Scientist: How does an antibody grip a surface where exposed tryptophans and a proline lie among arginines, lysines and aspartates? It must cover greasy rings without stranding charges. That is the problem posed by this thioredoxin family protein from Halocynthiibacter.

The target is: MKRRDFIAGAILAVSLPFAAISGETVEYKPGLVDEALAEGKTVFVDFGTDWCTTCAAQKRAVEALRDENPAYDDAITFVYVNWDQYSKDALSKRLKIPRRSVLVALRGNTEIGRVTLGTSKKEIKALLDAALASS

The starting Fv is: VH: EVKLVESGGGLVKPGGSLKLSCAASGFTISSTAISWVRQTPEKRLEWVATINVSGSSTYSLDSVKGRFTFFRDNARNTLYLQMSSLRSEDTAMYFCSRPDDDIAPAYWGQGTLVTVSS VL: DVLMTQTPLSLPVGLGDQASISCRSSQSLLEYEDYLYLEWYLQKPGQSPKLLIYKASDRASGVPDRFSGSGSGTDFTLKISRVEAEDLGVYYCFQSLQPPLTFGGGTKLEIK

The predicted pose of the binder on its target:
């Protein structure tokens, strides 16, 4: 959900029509993934950079799949970890992320699965479906 | 066939401006990051900038920030480099390039020469 | 910034000789256990650079097996087992770990 928000005053209610859900992806900050997992959420994490072509292909596949099946957004929290900033972060080290272009699905203390370098919609869908089934 | 063609190079005085083009064929320029790499007269290779796939961010050398502007025209399948406040050390052959799957340049154009001379 | 230092600057060889080119980075190019962000390029006279090696040791498509890359961490080597005339030109190492992306200074392979 978002925003609409926190508006004081007479114009608060004039909202635009709501379509829902955004296909939002949360920008990682240290602790964010662990907090989400502790709240019982299923988390799908993209370890990548803005400048990497494989990273972009993975992101496009994930976006297309999320557009096709809203259940993913209903059940899964999507997080982007900027590899330029966080490659040596405790999360990256604990998960043993070998490089940029890695997608990982998590719940509780369990890794549901990962995709390393793969860009096919079929392979990424299999990971999203596994995450959904665990939710 | 993946192909990149640079153009727009020339002779310009210090402080001048020049606009380079990188025309792509055989792939869609918005599907990949594109990098500019320059080669100095001493044959040193220097990465200048990468424009990310979305076009929302550019990573570049500090020495060109504020002087070089990068933008993509998806309708023309072309990347542009607007150079301003040119200095003699900007003299180089300018290549545009794209990677196979990550970021390391894999496909290079033939280059366009920029000479900054008083 | 990651500094890339190549040696030697010039390498005269006879045809059929082995050649060995060194590249050293100012910080490790190894991520986690086994991914190396080190590439090698060859620029033949009058041509654009061409990718020879990625991941420190993997040959790009069409590159003959007489080219081999090795090394890890901060020390890397490109070897050519039997130099041919088509191998002459300038070799550059390159790091793809992080911006600013940086090249080594080049090694000119030439006939002695």
């Amino acid at each position: 959900m978002k925003r609409r928000d926190f508006i004081a005053g007479a114009i608060l209610a004039v909202s635009l029509p709501f379509a829902a859900i955004s296909g939002e992806t949360v920008e990682y900050k240290p602790g964010l993934v662990d907090e989400a997992l502790a709240e019982g959420k299923t988390v799908f994490v993209d370890f990548g950079t803005d400048w990497c072509t494989t990273c972009a292909a993975q992101k496009r596949a994930v976006e297309a799949l999320r557009d096709e099946n809203p259940a993913y957004d209903d059940a899964i929290t999507f997080v982007y970890v900027n590899w330029d900033q966080y490659s040596k972060d405790a999360l990256s080290k604990r998960l043993k992320i070998p490089r940029r272009s890695v997608l990982v699905a998590l719940r509780g203390n369990t890794e549901i699965g990962r995709v390393t370098l793969g860009t096919s919609k079929k392979e990424i869908k299999a990971l999203l479906d596994a995450a959904l089934a665990s939710s | 066939e993946v192909k990149l063609v640079e153009s727009g190079g020339g002779l310009v005085k210090p402080g001048g401006s020049l606009k380079l083009s990188c025309a792509a064929s055989g792939f869609t320029i918005s599907s990949t990051a594109i990098s500019w790499v320059r080669q100095t007269p001493e044959k040193r290779l220097e990465w200048v900038a990468t424009i990310n796939v979305s076009g929302s961010s550019t990573y570049s050398l500090d020495s060109v920030k504020g002087r070089f502007t990068f933008f993509r025209d998806n309708a023309r399948n072309t990347l542009y480099l607007q150079m301003s406040s040119l200095r003699s050390e900007d003299t180089a052959m300018y290549f545009c390039s794209r990677p196979d799957d990550d970021i390391a340049p894999a496909y290079w154009g033939q280059g366009t020469l920029v000479t900054v001379s008083s | 910034d990651v500094l890339m230092t190549q040696t030697p600057l010039s390498l005269p060889v006879g045809l059929g000789d082995q050649a060995s080119i060194s590249c050293r980075s100012s910080q490790s190019l190894l991520e986690y256990e086994d991914y190396l962000y080190l590439e090698w390029y060859l620029q033949k006279p009058g041509q654009s650079p061409k990718l020879l090696i990625y991941k420190a040791s993997d040959r790009a498509s069409g590159v003959p097996d007489r080219f081999s890359g090795s090394g890890s961490g901060t020390d890397f080597t490109l070897k050519i087992s039997r130099v041919e005339a088509e191998d002459l030109g300038v070799y550059y190492c390159f790091q793809s770990l992080q911006p600013p992306l940086t090249f080594g200074g080049g090694t000119k392979l030439e006939i002695k």

Colleague: All structures and binding effects here are predictions and may be mistaken. H: marks the heavy chain and L: the light, each numbered sequentially, while target residues have no prefix. Each mutant is compared with the parent sequence, the best design so far.

Scientist: In CDR-L3, the backbone of L:Ser96 hydrogen-bonds to Arg100. What does L:S96N do?

Colleague: It is far inferior by the score, with no reliable binding pose. A backbone bond could survive substitution, so serine itself may help shape the loop.

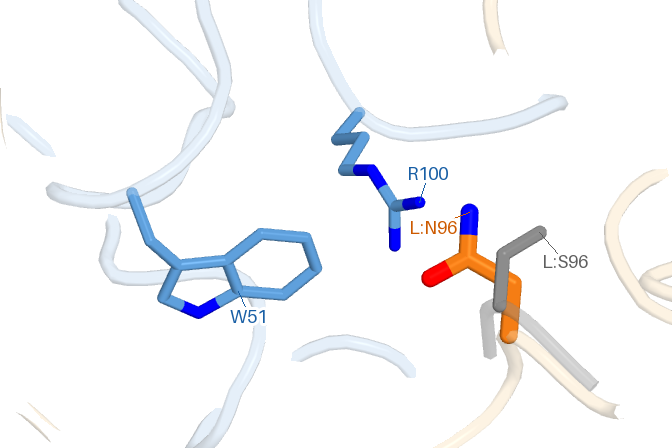
L:S96N overlaid on the parent pose near Trp51 and Arg100, with the old side chain gray, the new orange and target residues blue. Dashes in these pictures mark polar contacts in a single prediction; the text counts only contacts that most of the models share.

Scientist: L:Tyr35 in CDR-L1 lies against Arg99 and hydrogen-bonds to it. What about L:Y35R?

Colleague: The score puts it far below the parent, and its placement is uncertain. An added positive charge probably repels the target's arginines.

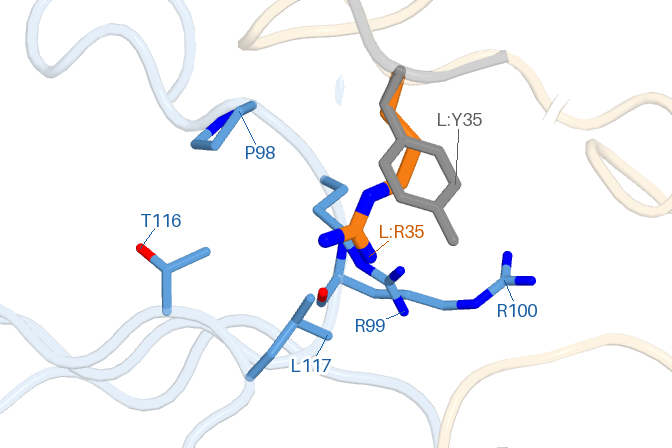
L:Y35R overlaid on the parent pose near Pro98, Arg99 and Arg100.

Scientist: And H:A33K? This CDR-H1 alanine touches Trp51, and its backbone bonds to Thr53.

Colleague: That mutant is much inferior and finds no convincing pose. A long, charged lysine may not fit where a methyl group meets the ring.

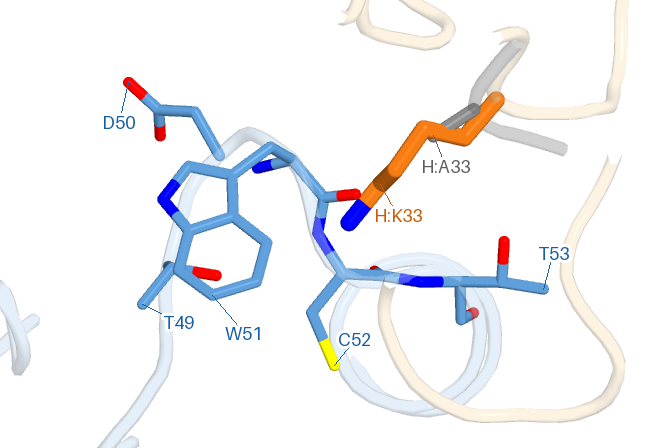
H:A33K overlaid on the parent pose near Trp51 and Thr53.

Scientist: H:Ile103 in CDR-H3 contacts Trp51, while L:Tyr32 in CDR-L1 rests against Lys96 and Pro98. How does H:I103F+L:Y32F fare?

Colleague: Far inferior by the score, with no dependable interface. The added bulk or the missing hydroxyl could be responsible.

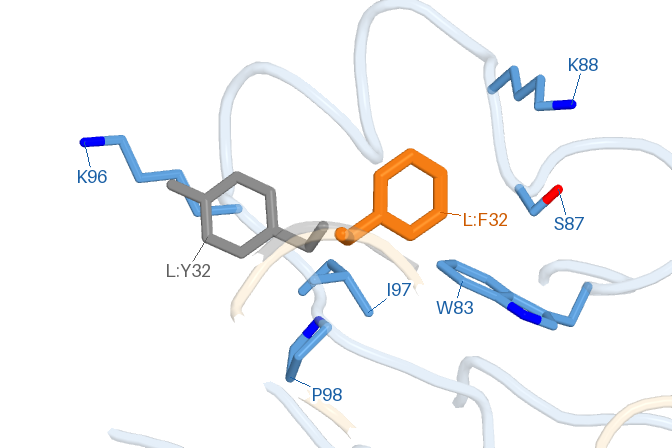
L:Y32F near Lys96, Ile97 and Pro98.

Scientist: H:Asp102 in CDR-H3 forms salt bridges with Arg99 and Arg100, plus a backbone bond with Thr53. What happens with H:D102Q?

Colleague: The score falls steeply and the pose becomes doubtful. Glutamine can hydrogen-bond, but it lacks the negative charge that likely anchors these arginines.

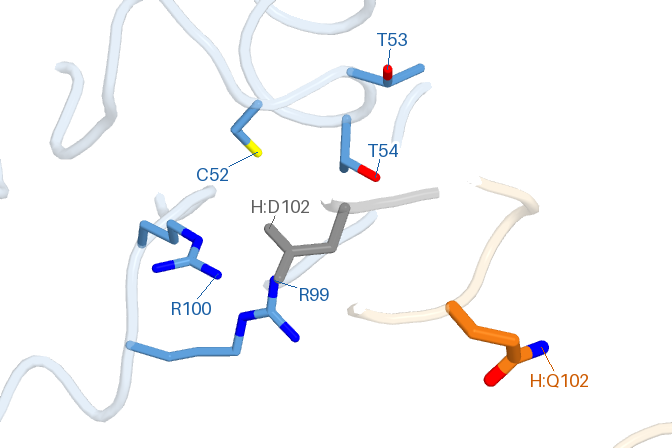
H:D102Q overlaid on the parent pose near Thr53, Arg99 and Arg100.

Scientist: H:Y59F+H:D102Y alters that same aspartate and a CDR-H2 tyrosine touching Asp50 and Trp51. How does it compare?

Colleague: It is greatly inferior, without a trustworthy pose. Losing the charge could suffice, so H:Y59F cannot be judged separately.

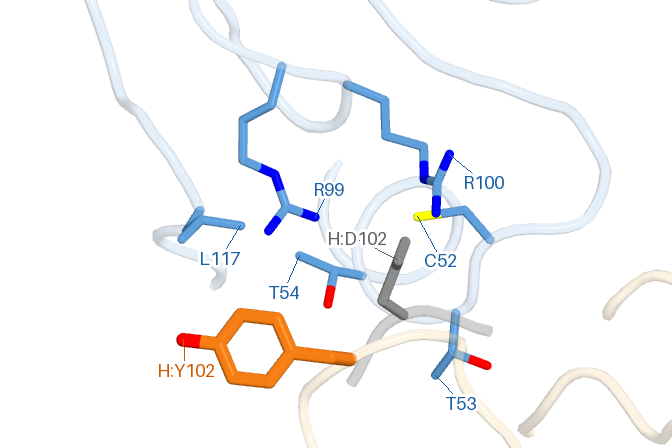
H:D102Y overlaid on the parent pose near Arg99, Arg100 and Leu117.

Scientist: What of H:D102Y+L:Y32G, replacing the aspartate and the ring beside Lys96 and Pro98?

Colleague: By the score it is far inferior, and its position is unresolved. It gives up both a charge and a broad contact surface, and either might matter.

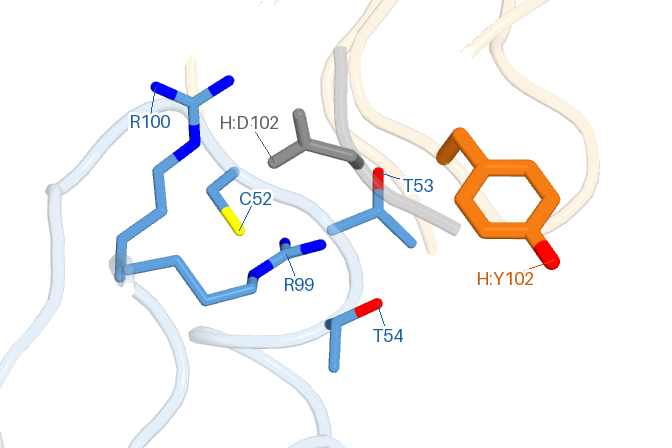
H:D102Y overlaid on the parent pose near Thr53, Arg99 and Arg100.

Scientist: H:Thr50 in CDR-H2 only grazes Trp51. What does H:T50S bring?

Colleague: An inferior score, though the drop is less severe. No clear pose emerges, and so faint a contact hardly explains that.

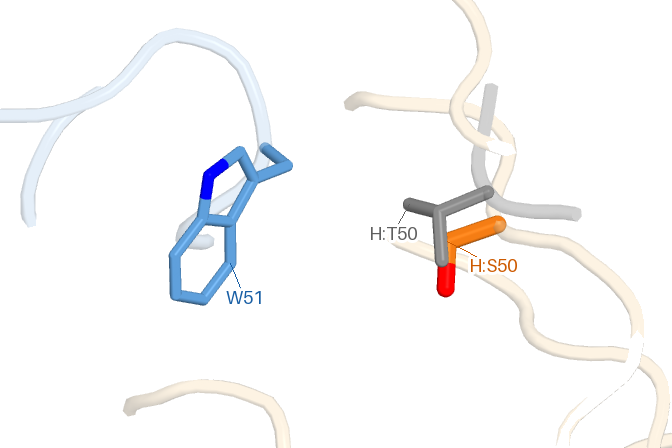
H:T50S beside Trp51.

Scientist: And H:D102M alone, at the aspartate facing both arginines?

Colleague: Far inferior, with no settled pose. Amide, aromatic and now flexible hydrophobic replacements all fare badly, which points to the carboxylate.

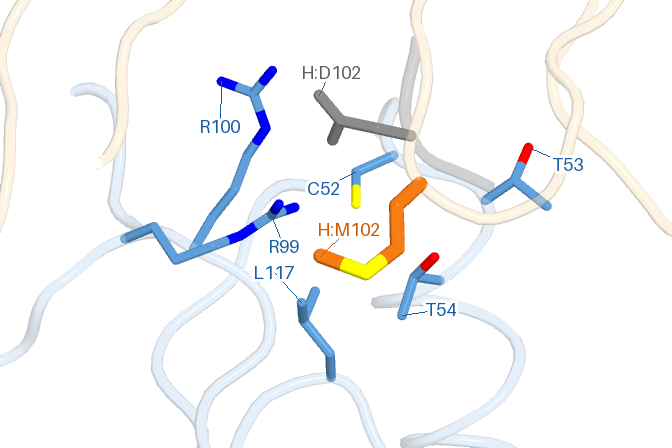
H:D102M overlaid on the parent pose near Arg99 and Arg100.

Scientist: H:I103F+L:L97F changes the isoleucine against Trp51 and a CDR-L3 leucine whose backbone bonds to Arg100. What follows?

Colleague: The pair scores far below the parent, and the docking is unreliable. Crowding is plausible, but neither change is tested alone.

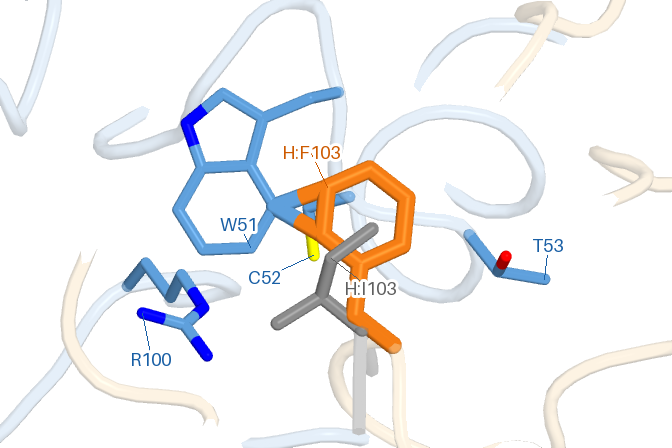
H:I103F near Trp51, Cys52 and Arg100.

Scientist: How about L:S96A, at the serine whose backbone meets Arg100?

Colleague: It is much inferior by the score and lacks a credible pose. Smaller and larger replacements both suffer, suggesting a role for serine's hydroxyl that the target contacts don't reveal.

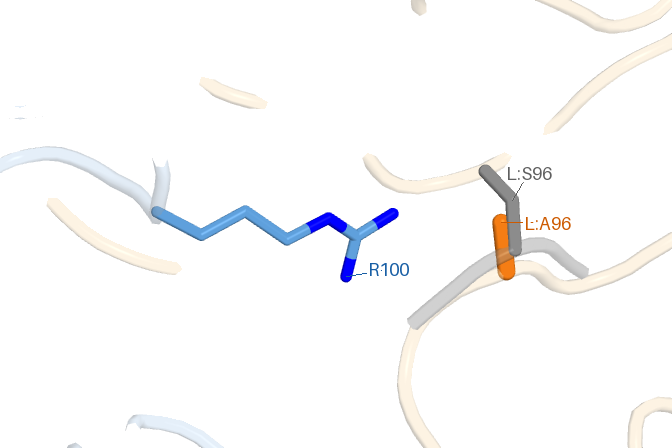
L:S96A overlaid on the parent pose beside Arg100.

Scientist: L:Glu31 in CDR-L1 touches Trp83 and hydrogen-bonds to it. What does L:E31M do?

Colleague: It is superior by the score and becomes the parent sequence. Methionine lies against Trp83, Ser87 and Pro98, probably suiting those rings better than a charge does. Elsewhere, H:Trp47 and H:Thr50 close on Trp51, and H:Asn52 bonds to Asp50. L:Tyr35 loses its bond to Arg99, and L:Tyr37 its contact with Arg100.

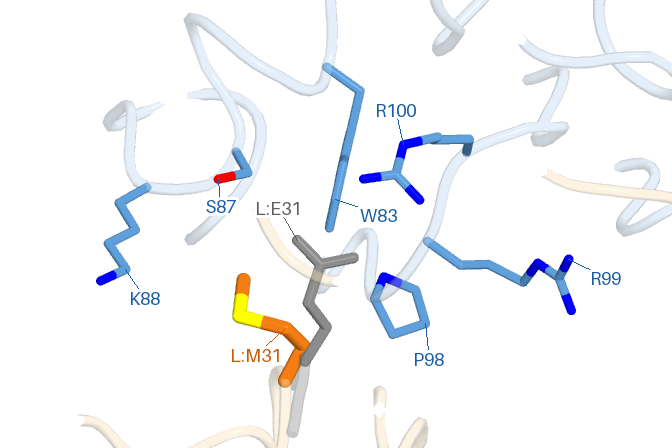
L:E31M near Trp83, Ser87 and Pro98.

Scientist: In this parent, L:Tyr37 of CDR-L1 contacts Trp83 and Arg99 and bonds to the backbone of Pro98. What about L:Y37F?

Colleague: The score rates it superior, so it joins the parent sequence. Phenylalanine keeps the Trp83 and Arg99 contacts without the hydrogen bond. Perhaps that bond never repays the cost of taking the hydroxyl out of water.

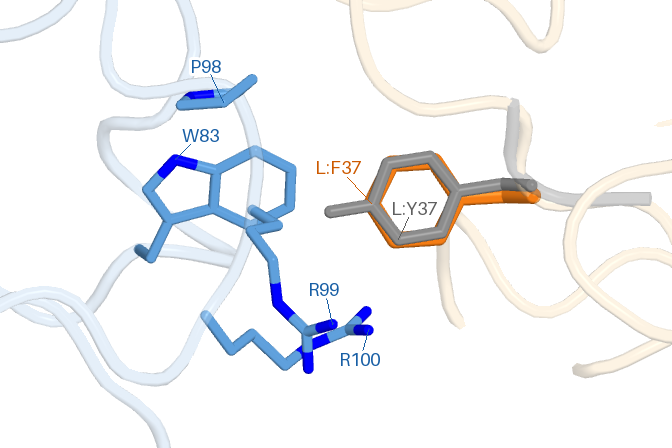
L:Y37F near Trp83, Pro98 and Arg99.

Scientist: H:Ile103 now touches Trp51, Cys52 and Arg100. How does H:I103N fare?

Colleague: It is inferior. Asparagine retains only Trp51, which loses H:Ala33 and H:Trp47 as neighbors, and the H:Asn52 bond to Asp50 goes. H:Asp102 gains a salt bridge with Arg99, apparently too little to offset putting a polar amide in a greasy spot.

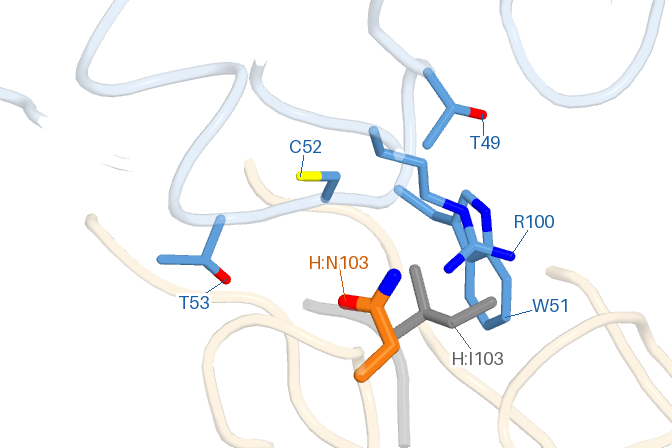
H:I103N near Trp51, Cys52 and Arg100.

Scientist: In CDR-H2, H:Asn52 bonds to Asp50 and touches it and Trp51, while H:Ser57 just brushes Asp50. What does H:N52S+H:S57N give?

Colleague: A mutant superior by the score, and both changes carry forward. H:Ser52 still touches Asp50, while H:Asn57 takes over the hydrogen bond. The amide may approach better from there, though the credit belongs to the pair.

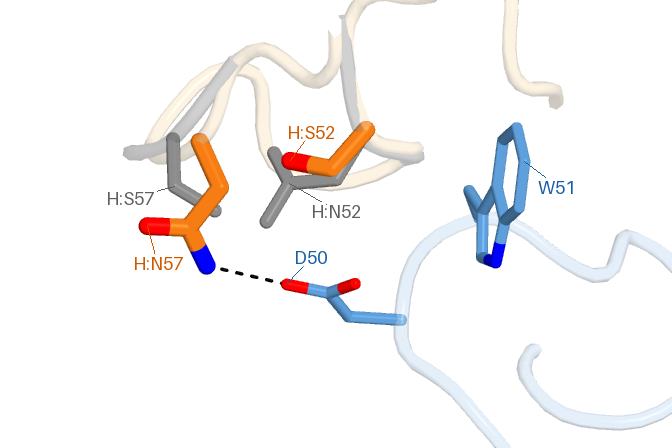
H:N52S+H:S57N near Asp50 and Trp51.

Scientist: And L:F37L, at the ring against Trp83 and Arg99?

Colleague: That one is far inferior. Leucine leaves both and only skims Arg100. H:Trp47 and H:Val53 also lose Trp51, and H:Ile103 loses Cys52. A flat aromatic face seems to matter here beyond simple hydrophobicity.

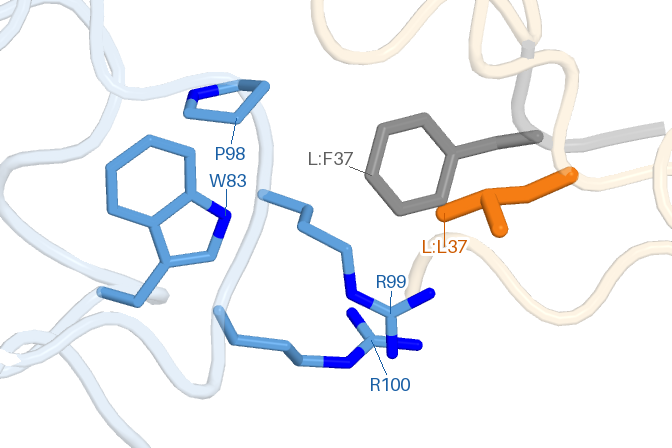
L:F37L near Trp83, Arg99 and Arg100.

Scientist: L:Asp34 in CDR-L1 rests against Pro98. What happens with L:D34N?

Colleague: The score is essentially level, so the parent stays. Asparagine keeps the Pro98 contact, suggesting that this charge contributes little.

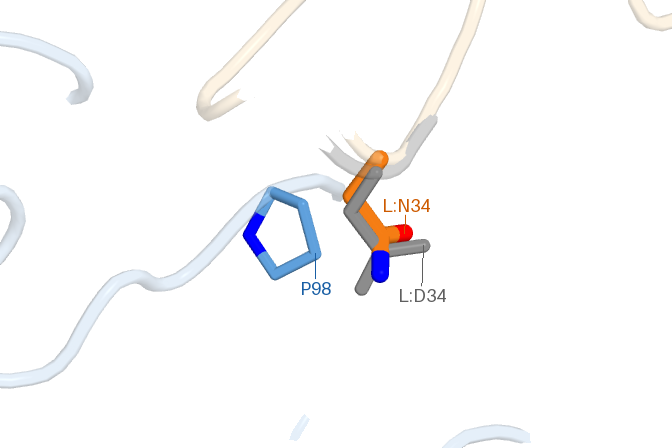
L:D34N beside Pro98.

Scientist: Which design is best overall?

Colleague: The one carrying L:E31M+L:Y37F+H:N52S+H:S57N. It is far superior to the start by the score, and its interface is predicted with confidence.

Its sequence is: VH: EVKLVESGGGLVKPGGSLKLSCAASGFTISSTAISWVRQTPEKRLEWVATISVSGSNTYSLDSVKGRFTFFRDNARNTLYLQMSSLRSEDTAMYFCSRPDDDIAPAYWGQGTLVTVSS VL: DVLMTQTPLSLPVGLGDQASISCRSSQSLLMYEDYLFLEWYLQKPGQSPKLLIYKASDRASGVPDRFSGSGSGTDFTLKISRVEAEDLGVYYCFQSLQPPLTFGGGTKLEIK

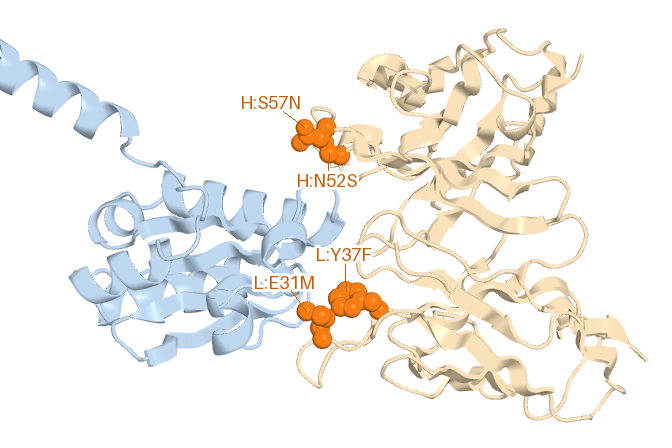
The final complex, with the target pale blue, the binder pale orange and the changed side chains as orange spheres.

Scientist: So what does this target want from a binder?

Colleague: The predictions favor nonpolar cover for its tryptophans and specific partners for its charges. Trp51 is surrounded by residues including a small H:Ala33, H:Trp47, H:Thr50 and a hydrophobic H:Ile103. Trp83 prefers an uncharged L:Met31 and an aromatic L:Phe37, which also meets Arg99.

Arg100 takes the carboxylate of H:Asp102 and backbone bonds from L:Ser96 and L:Leu97. L:Tyr35 bonds to Arg99 again in the final design, and L:Tyr32 spans Lys96 to Pro98. Asp50 accepts hydrogen bonds from H:Asn57 and H:Tyr59.

The predictions argue against neutralizing H:Asp102, adding positive charge at H:Ala33 or L:Tyr35, replacing L:Ser96, trimming H:Thr50, making H:Ile103 polar or removing the ring of L:Phe37.